# Nanobody mutations against a 4Fe-4S Wbl-type domain-containing protein

Target, a 4Fe-4S Wbl-type domain-containing protein from Actinomycetes: MSTGITSLTEAAYQGDWAPLLAESRKAPGKHWAEEARCTNQDINIFVPLCDGPHEDPEIVKQKLGASLNRPRNLCASCPLAVAARCLVESLRDDDKWGIRAGLLASERSALRTAWQKRVSEEVVQAALRGATGALGKDERDAVIARFAADPSLDPGAVARGLGVTHEYVLKLARRHRQKYRPTSAPQPSTHSADAA

Starting nanobody: QVQLQESGGGLVQAGGSLRLSCAASRSLTGVVRSNWYRQPPGMQRELVATIYSEDDTKYADSVKGRFTISRDRARNTVYLQMNSLKPEDTGVYYCNALVARGYRGGIKEYWGQGTQVTVSS

In silico complex, binder last:
């Protein structure tokens, strides 16, 4: 009956993305955010200093306390389709920072991980090796991203897996690198896993 | 699309000073905040200083009174003035910017490559 953004995200955590994606499609086009309640608000209330993709969301909530009320209440008053589209766009663009659809950056980290897993790793790896097969849009995007990031991958094999020409796969990788130009910062603390 | 480059690191004696610079490759519209982080040897990266879009600043307790973050918008550069340096300040210093881009709630994070600061006793 009543379905809110929390309901949609809980389904997504369990691997069922269809409700969230269907709701997001009710806010189509490039003007989808015209009804967003965060318009004309100070953007900084949506980027609390102590919140981030690697923080524990329960600790962040304790530190922020009542200061979360304003950004969360604004997001709660968004039309559901707008909130769903906001969240889906943040997942598609891998946005790590800020409150989106009422969720802290620290809360969205688990959802971002689940979003990445909606793509079959076995299928992606097979395509990278040149195996032909059905690829969903998200799996195609994953293959392109990995090829763009790893110069040791064979362009001919990746082209076969994507069902495109050798020249076109190189074009796709160049466009991806330009669109998602990586930072040069090191990955945080992965080599210091024992330093807890 | 945005590229950040740190400079100004080096070897300095305890009690000395360094000024780090973080130059952006283009004029930054939509910057929500700029940060300096540091990664001491064998330790996790930690936040050192923040400057907000309104030029308000915040500092880690360990550097308050010794470090100053500032910005020159005309040069697209953020600075970290580090005074009264201690051996504990040794590490790789990274600049970082959070930029609101393209649509509501889309905040992108950009990092520099890092610059080494070594403070000898």
């Amino acid at each position: 009956m009543s379905t809110g953004i929390t309901s949609l995200t809980e389904a997504a955590y369990q691997g069922d993305w269809a409700p969230l994606l269907a709701e997001s499609r009710k806010a189509p086009g490039k003007h989808w955010a015209e009804e967003a309640r965060c318009t004309n608000q100070d953007i900084n209330i949506f980027v609390p200093l102590c919140d981030g993709p690697h923080e524990d969301p329960e600790i962040v909530k304790q530190k922020l306390g009542a200061s979360l009320n304003r950004p969360r209440n604004l997001c709660a008053s968004c039309p559901l389709a707008v909130a769903a589209r906001c969240l889906v766009e943040s997942l598609r663009d891998d946005d790590k920072w800020g409150i989106r659809a009422g969720l802290l950056a620290s809360e969205r980290s688990a959802l971002r991980t689940a979003w990445q897993k909606r793509v079959s790793e076995e299928v992606v790896q097979a395509a990278l090796r040149g195996a032909t097969g059905a690829l969903g849009k998200d799996e195609r995007d994953a293959v392109i991203a990995r090829f763009a990031a790893d110069p040791s991958l064979d362009p001919g094999a990746v082209a076969r897996g994507l069902g495109v020409t050798h020249e076109y796969v190189l074009k796709l990788a160049r466009r991806h690198r330009q669109k998602y130009r990586p930072t040069s910062a090191p990955q945080p603390s992965t080599h210091s896993a024992d330093a807890a | 699309q945005v590229q950040l480059q740190e400079s100004g690191g080096g070897l300095v004696q305890a009690g000395g000073s360094l000024r780090l610079s973080c130059a952006a490759s283009r004029s930054l519209t939509g910057v929500v905040r700029s940060n300096w982080y540091r990664q001491p040897p064998g330790m996790q990266r930690e936040l050192v200083a923040t400057i907000y879009s309104e030029d308000d600043t915040k500092y880690a307790d360990s550097v308050k009174g010794r470090f100053t973050i500032s910005r020159d918008r005309a040069r697209n550069t953020v600075y970290l003035q580090m005074n009264s340096l201690k051996p504990e300040d040794t590490g790789v210093y990274y600049c970082n910017a959070l930029v609101a881009r393209g649509y509501r709630g889309g905040i992108k994070e950009y990092w520099g490559q890092g610059t080494q600061v070594t403070v000898s006793s």

The site lay mostly in target loops, with a helical stretch around Ile43 and Asn44. It offered nonpolar surface at Trp32, Ile43, Val47, Leu49 and Trp97, beside the polar Asp42 and Asn44. The starting binder met Ile43, Val47 and Leu49 with CDR1, Asn44 and Leu49 with CDR2, and Val47 and the tryptophans with CDR3.

All structures and binding effects here were computed, and only experiments could confirm them. Residues are numbered sequentially along each chain, without an antibody numbering scheme, and every mutation is in the binder.

## 1. E54N and E109D

E54N in CDR2 and E109D in CDR3 greatly increased predicted affinity over the starting design. Binder Glu54 had hydrogen-bonded to target Asn44 while sitting near the like charge of Asp42, whereas Asn54 made no stable contact. The shorter Asp109 kept the glutamate's hydrogen bond and packing with target Trp97.

The binder also shifted, bringing its Leu47, Tyr52 and Ile107 against target Leu49, Asn44 and Ile43, respectively. This broader packing may explain the gain, though neither mutation can be credited alone. Both were carried forward.

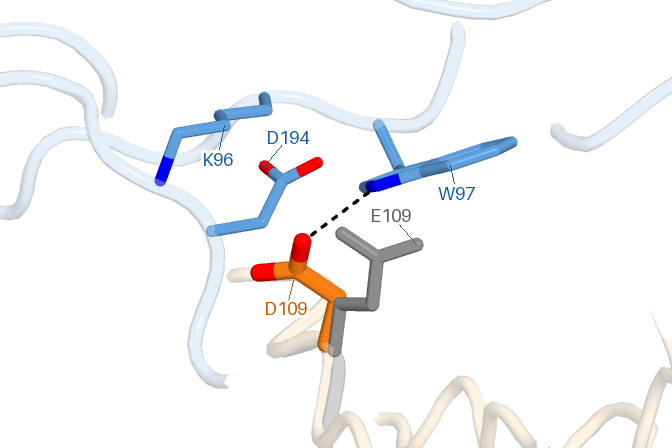
E109D beside target Lys96, Trp97 and Asp194, with the old side chain in gray, the new one in orange and target residues in blue. The close-ups each come from a single predicted structure, whose polar contacts are dashed; the description keeps to bonds found in a majority of the models.

## 2. K58R and D109T

With K58R in CDR2 and D109T in CDR3, predicted affinity decreased sharply from the best design so far. Binder Lys58 had rested on target Leu49, and binder Asp109 had hydrogen-bonded to target Trp97. The mutant could not be placed reliably, so its contacts are unknown. Threonine may be a poorer partner than a carboxylate for the indole NH, or the larger arginine may have fitted badly. Neither was kept.

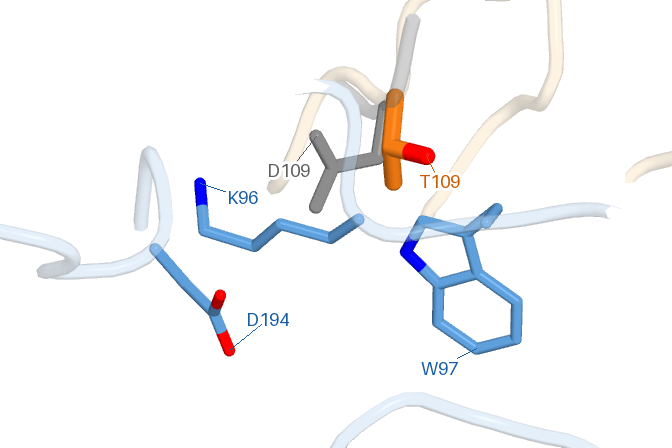
D109T laid onto the earlier pose, near target Lys96, Trp97 and Asp194.

## 3. R33K and Y103F

Pairing R33K in CDR1 with Y103F in CDR3 caused a large decrease in predicted affinity. Binder Arg33 had hydrogen-bonded to the backbone of target Val47 and lain against Leu49, while binder Tyr103 had contacted target Trp32 and Ala33. No dependable pose emerged, and the pair was dropped. Both substitutions look conservative, but lysine lacks arginine's broad, flat hydrogen-bonding group, and phenylalanine lacks tyrosine's hydroxyl.

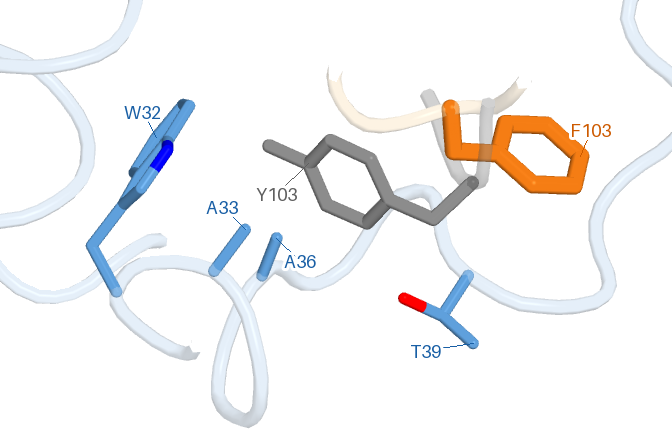
Y103F laid onto the earlier pose, near target Trp32, Ala33, Ala36 and Thr39.

## 4. R104H and G105F

The adjacent CDR3 mutations R104H and G105F increased predicted affinity. Binder Arg104 and Gly105 had only grazed target Arg100. In an adjusted pose, His104 and Phe105 both settled against target Cys38. The rings probably covered surface that the old loop had left open, and removing a positive charge near target Arg100 may also have helped. Both joined the best design so far.

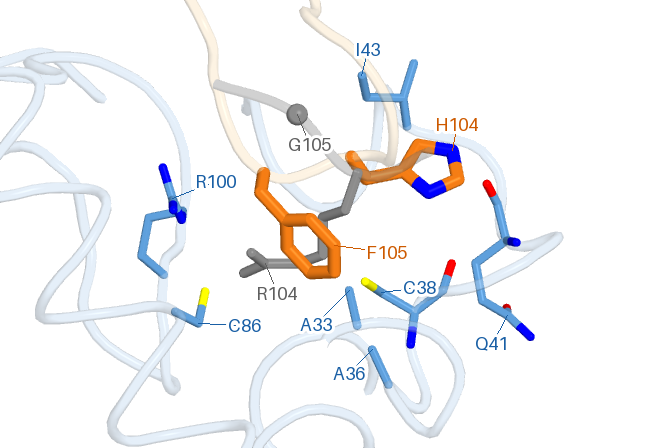
R104H and G105F with target residues including Cys38, Ile43, Cys86 and Arg100.

## 5. T50Y and H104M

T50Y in CDR2 and H104M in CDR3 decreased predicted affinity substantially. Binder Tyr50 lay against target Leu49, as threonine had. Binder Met104 kept target Cys38 and also reached Trp32, Ala33 and Ala36. However, the pose moved, and binder Leu47 left target Leu49. The bulky tyrosine may have displaced its neighbor, although its effect was not isolated. The mutant was rejected despite the methionine's wider reach.

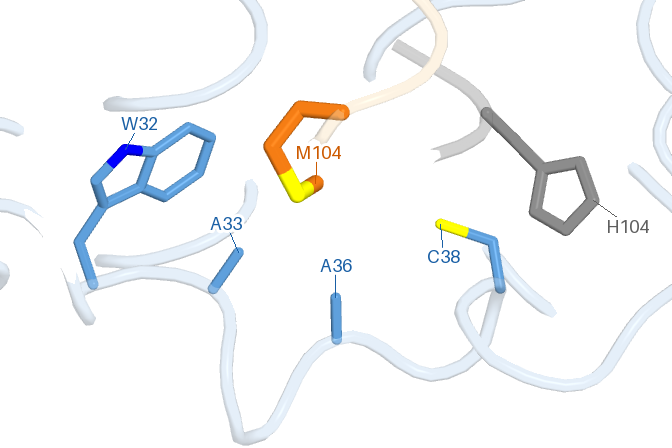
H104M near target Trp32, Ala33, Ala36 and Cys38, with the old binder laid onto the new pose.

## 6. R101K and Y110F

After R101K and Y110F, both in CDR3, predicted affinity was essentially unchanged. Neither original residue had a persistent target contact. In the shifted pose, binder Lys101 formed a salt bridge with target Asp93, while binder Phe110 stayed unengaged. Exposed salt bridges often yield little because both charges already interact well with water, which may apply here. The mutations were not retained.

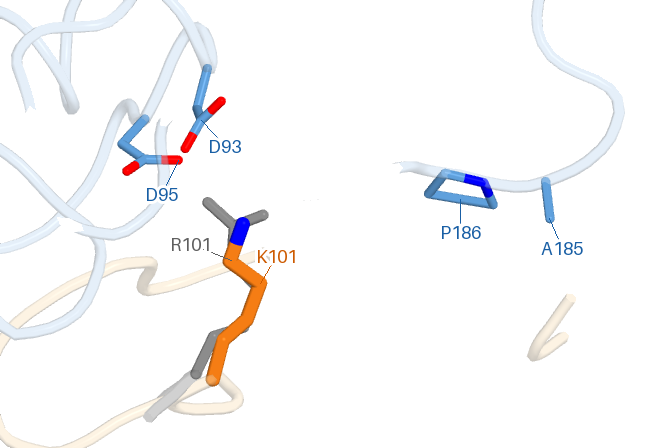
R101K with target Asp93, Asp95, Ala185 and Pro186.

## 7. G106H and Y110S

The CDR3 pair G106H and Y110S brought a steep decrease in predicted affinity. Binder Gly106 had lightly touched target Asp95 and Arg100, and His106 hydrogen-bonded to target Asp93 and Asp95. Binder position 110 still had no stable partner. As the pose moved, binder Arg33 gained packing with target Val47, and binder Phe105 with target Arg100.

These contacts do not explain the loss. The loop may depend on glycine's conformational freedom, or on an aromatic residue at 110 for internal support. Both mutations were discarded.

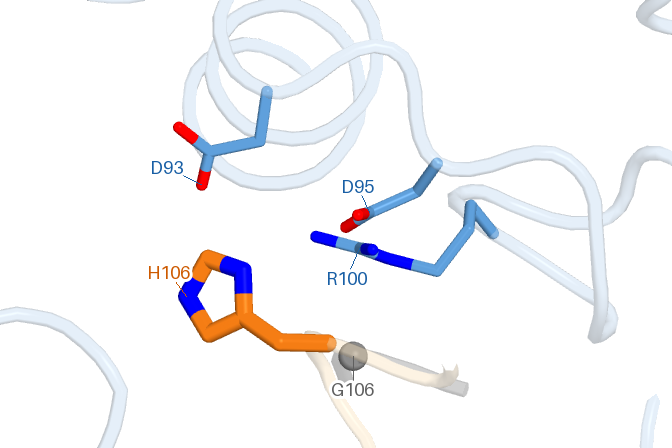
G106H with target Asp93, Asp95 and Arg100.

## 8. Y52N

Y52N alone, in CDR2, increased predicted affinity. Binder Tyr52 had leaned on target Asn44, and the smaller Asn52 contacted both Asn44 and Leu49. The binder resettled, with its Ser53 hydrogen-bonding to target Asn44 and its Arg33 exchanging the backbone of target Val47 for that of Pro48 and Asp51. Binder Leu47 and Tyr103 lost their packing with target Leu49 and Ala33, respectively.

The gain belongs to this mutation, plausibly because removing the ring let nearby polar groups reach their partners. It was carried forward.

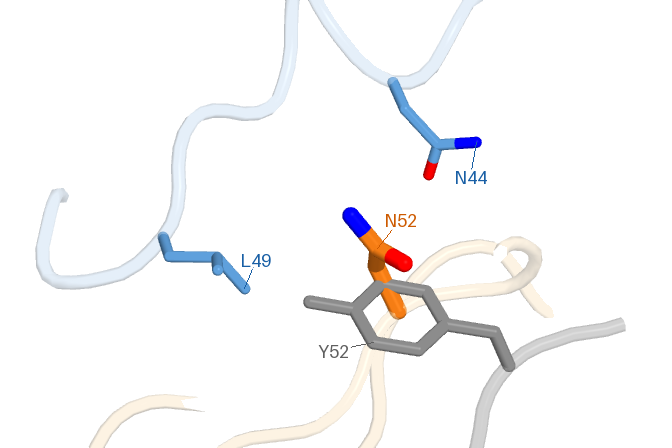
Y52N with target Asn44 and Leu49.

## 9. D56P

With D56P in CDR2, predicted affinity decreased greatly. Binder Asp56 had only skimmed target Leu49, and proline made no lasting contact. The effects spread along the loop: binder Asn52 came away from target Asn44 and Leu49, and binder Asn54 lost a hydrogen bond it had by then formed with target Asp42.

New hydrogen bonds from binder Arg33 and Lys108 to the target backbone, at Val47 and Asp93 respectively, did not compensate. Proline's restricted backbone probably distorted CDR2, and Asp56 was kept.

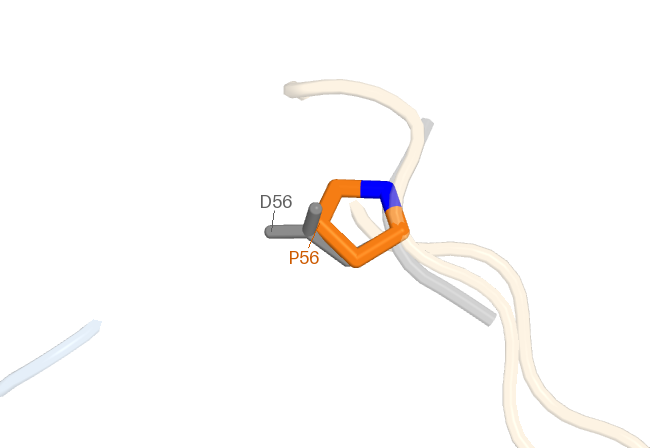
D56P with the old binder laid onto the new pose and no target residue close enough to draw.

## 10. V32D and Y103I

V32D in CDR1 and Y103I in CDR3 decreased predicted affinity. Binder Val32 had nestled against target Ile43 and Val47, whereas aspartate only brushed Ile43 and Asn44. Binder Ile103 replaced a marginally engaged tyrosine and packed against target Cys38, Ile43 and Phe46. In the new pose, binder Ala100 and His104 reached target Ile43 and Ala33, respectively, but binder Phe105 left target Cys38.

Placing a charge beside a nonpolar patch is a likely cost, although the CDR3 rearrangement could also be responsible. Neither mutation was kept.

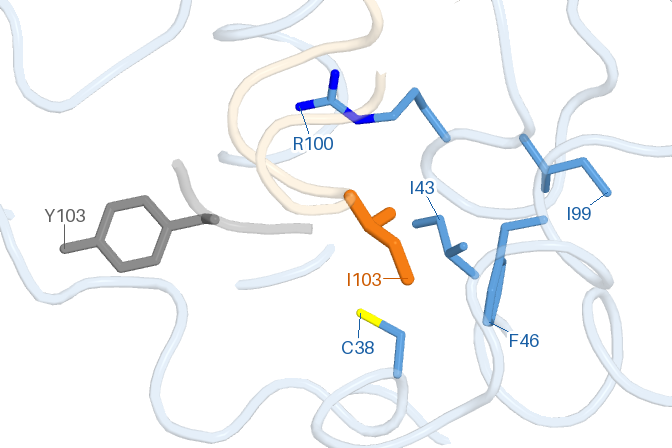
Y103I near target Cys38, Ile43, Phe46, Ile99 and Arg100, with the old binder laid onto the new pose.

## 11. R33G and L98I

Combining R33G in CDR1 with L98I in CDR3 sharply decreased predicted affinity. Binder Gly33 lost the arginine's hydrogen bonds to the backbone of target Pro48 and Asp51, along with its packing against Leu49. Binder Ile98 still met target Trp97, and the shifted pose added a backbone hydrogen bond between binder Ser53 and target Asn44. The missing arginine therefore seems the likelier cause. The pair was set aside.

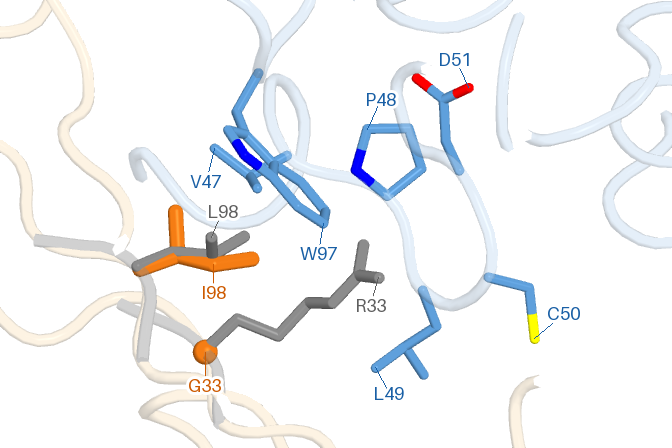
R33G and L98I with target Val47 through Asp51 and Trp97.

## 12. T57V and Y103N

T57V in CDR2 and Y103N in CDR3 produced an increase in predicted affinity. Binder Val57 only grazed target Leu49, as threonine had. Binder position 103 traded faint contact with target Lys30 and Ala33 for equally faint contact with Ile43.

The benefit was probably indirect: as the pose shifted, binder Asn54 gained a hydrogen bond to target Asn44, and binder Lys58 reached target Leu64. Both mutations entered the best design so far.

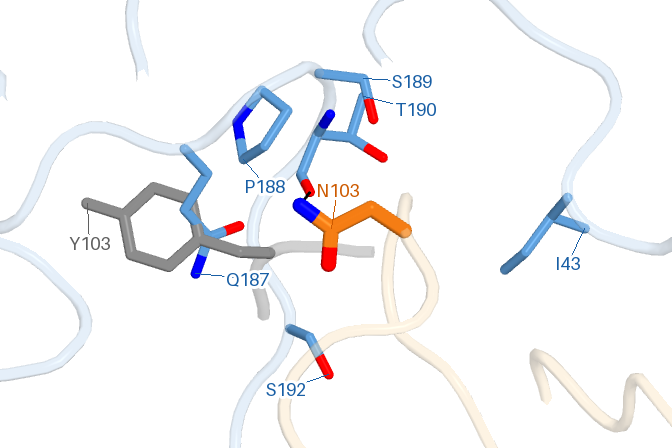
Y103N near target Ile43 and Gln187 through Thr190, with the old binder laid onto the new pose.

## 13. R33L and N103Q

With R33L in CDR1 and N103Q in CDR3, predicted affinity decreased. Binder Leu33 packed against target Val47, but its side chain could not replace arginine's hydrogen bonds to the target backbone. Binder Gln103 lost the light contact with target Ile43. The altered pose also separated binder Phe105 from target Arg100, and binder Ile107 from target Val47. Nonpolar bulk alone appears insufficient at position 33, and the pair was not adopted.

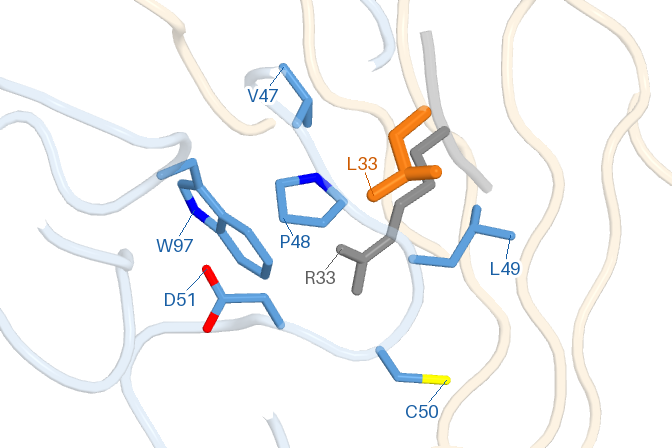
R33L with target Val47 through Asp51 and Trp97.

## 14. N54D and D56N

The CDR2 exchange of N54D and D56N left predicted affinity about level. Binder Asp54 kept the hydrogen bond to target Asn44, but now faced Asp42 as a like charge instead of bonding to it. Binder Asn56, like the aspartate before it, scarcely touched target Leu49.

An acid at 54 was thus tolerated, at least with position 56 neutralized, which cautions against attributing mutant 1's gain simply to charge relief. The best design so far stayed as it was.

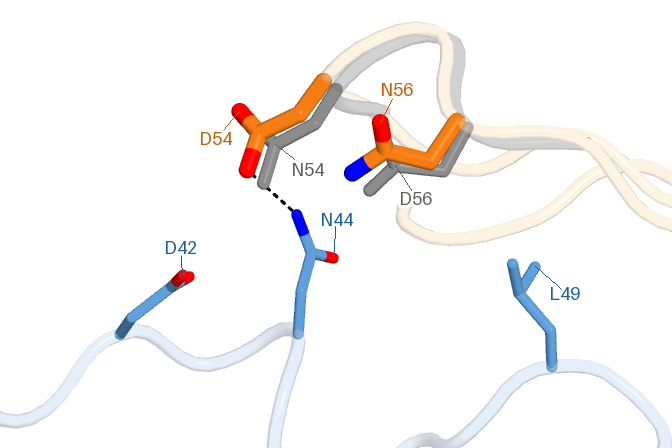
N54D and D56N with target Asp42, Asn44 and Leu49.

## 15. F105L and I107M

F105L and I107M in CDR3 led to a large decrease in predicted affinity. Binder Phe105 had by now spanned target Trp32, Cys38, Cys86 and Arg100, whereas leucine reached only Cys38 and Arg100. Binder Met107 preserved isoleucine's contacts with target Val47 and Trp97.

Elsewhere, binder Leu47 left target Cys50, and binder Asn54 lost its hydrogen bond to target Asn44. Binder Lys58 moved off target Leu64 and approached the like charge of Lys63. The aromatic ring may fill its site better than leucine, though the methionine could share the blame. Both were rejected.

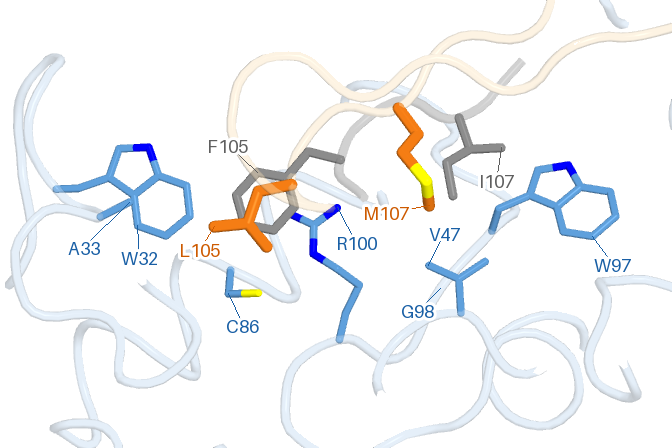
F105L and I107M with target residues including Trp32, Val47, Cys86, Trp97 and Arg100.

## 16. L98D and R101V

L98D and R101V in CDR3 decreased predicted affinity severely. Binder Leu98 had rested against target Trp97, while binder Arg101 had no regular partner. The mutant yielded no trustworthy pose and was dropped. Burying a carboxylate where leucine had met the indole is a plausible cause, but an effect of valine on the loop cannot be excluded.

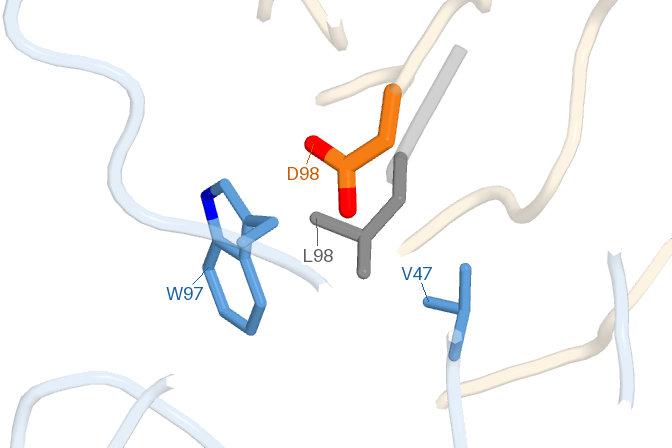
L98D with target Val47 and Trp97.

## The resulting design

Mutant 12 was the best overall, with predicted affinity far above that of the start and a confidently modelled interface. It carried Y52N, E54N, T57V, Y103N, R104H, G105F and E109D.

Final nanobody: QVQLQESGGGLVQAGGSLRLSCAASRSLTGVVRSNWYRQPPGMQRELVATINSNDDVKYADSVKGRFTISRDRARNTVYLQMNSLKPEDTGVYYCNALVARGNHFGIKDYWGQGTQVTVSS

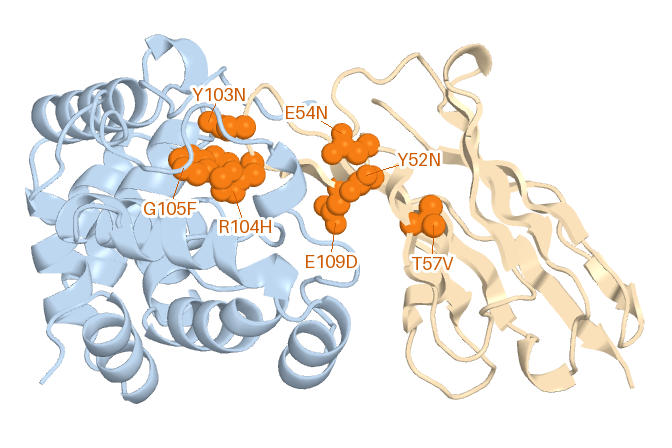
The final complex, with the target in pale blue, the binder in pale orange and side chains that differ from the start as orange spheres.

## What this target wants from a binder

Most mutations came in pairs, so preferences at individual positions remain inferences. In CDR3, the predictions favor rings around target Cys38. Binder His104 also met target Ile43, Phe46 and the backbone of Ile99, while binder Phe105 reached target Trp32, Cys86 and Arg100. Around target Trp97, they favor the binder's aliphatic Leu98 and Ile107 together with the hydrogen-bonding Asp109. Binder Gly106 bonded to target Asp95 through its backbone.

Along the target stretch from Asp42 to Asp51, the predictions favor a nonpolar binder Val32 against target Ile43 and Val47, and an arginine at binder position 33 to hold the target backbone. In CDR2, they favor the compact, polar Thr50, Asn52, Ser53 and Asn54, which together engaged target Asp42, Asn44 and Leu49. Binder Lys58 and framework Leu47 added packing around target Cys50.

The predictions disfavor replacing binder Arg33, putting acids at the nonpolar positions 32 and 98, adding bulk at 50 or 106, and placing proline at 56. Mutants that gave up the ring at 105 or the carboxylate at 109 also fared poorly. A new salt bridge or hydrogen bond did not by itself ensure higher predicted affinity, so each mutation is best judged by its effect on the whole interface.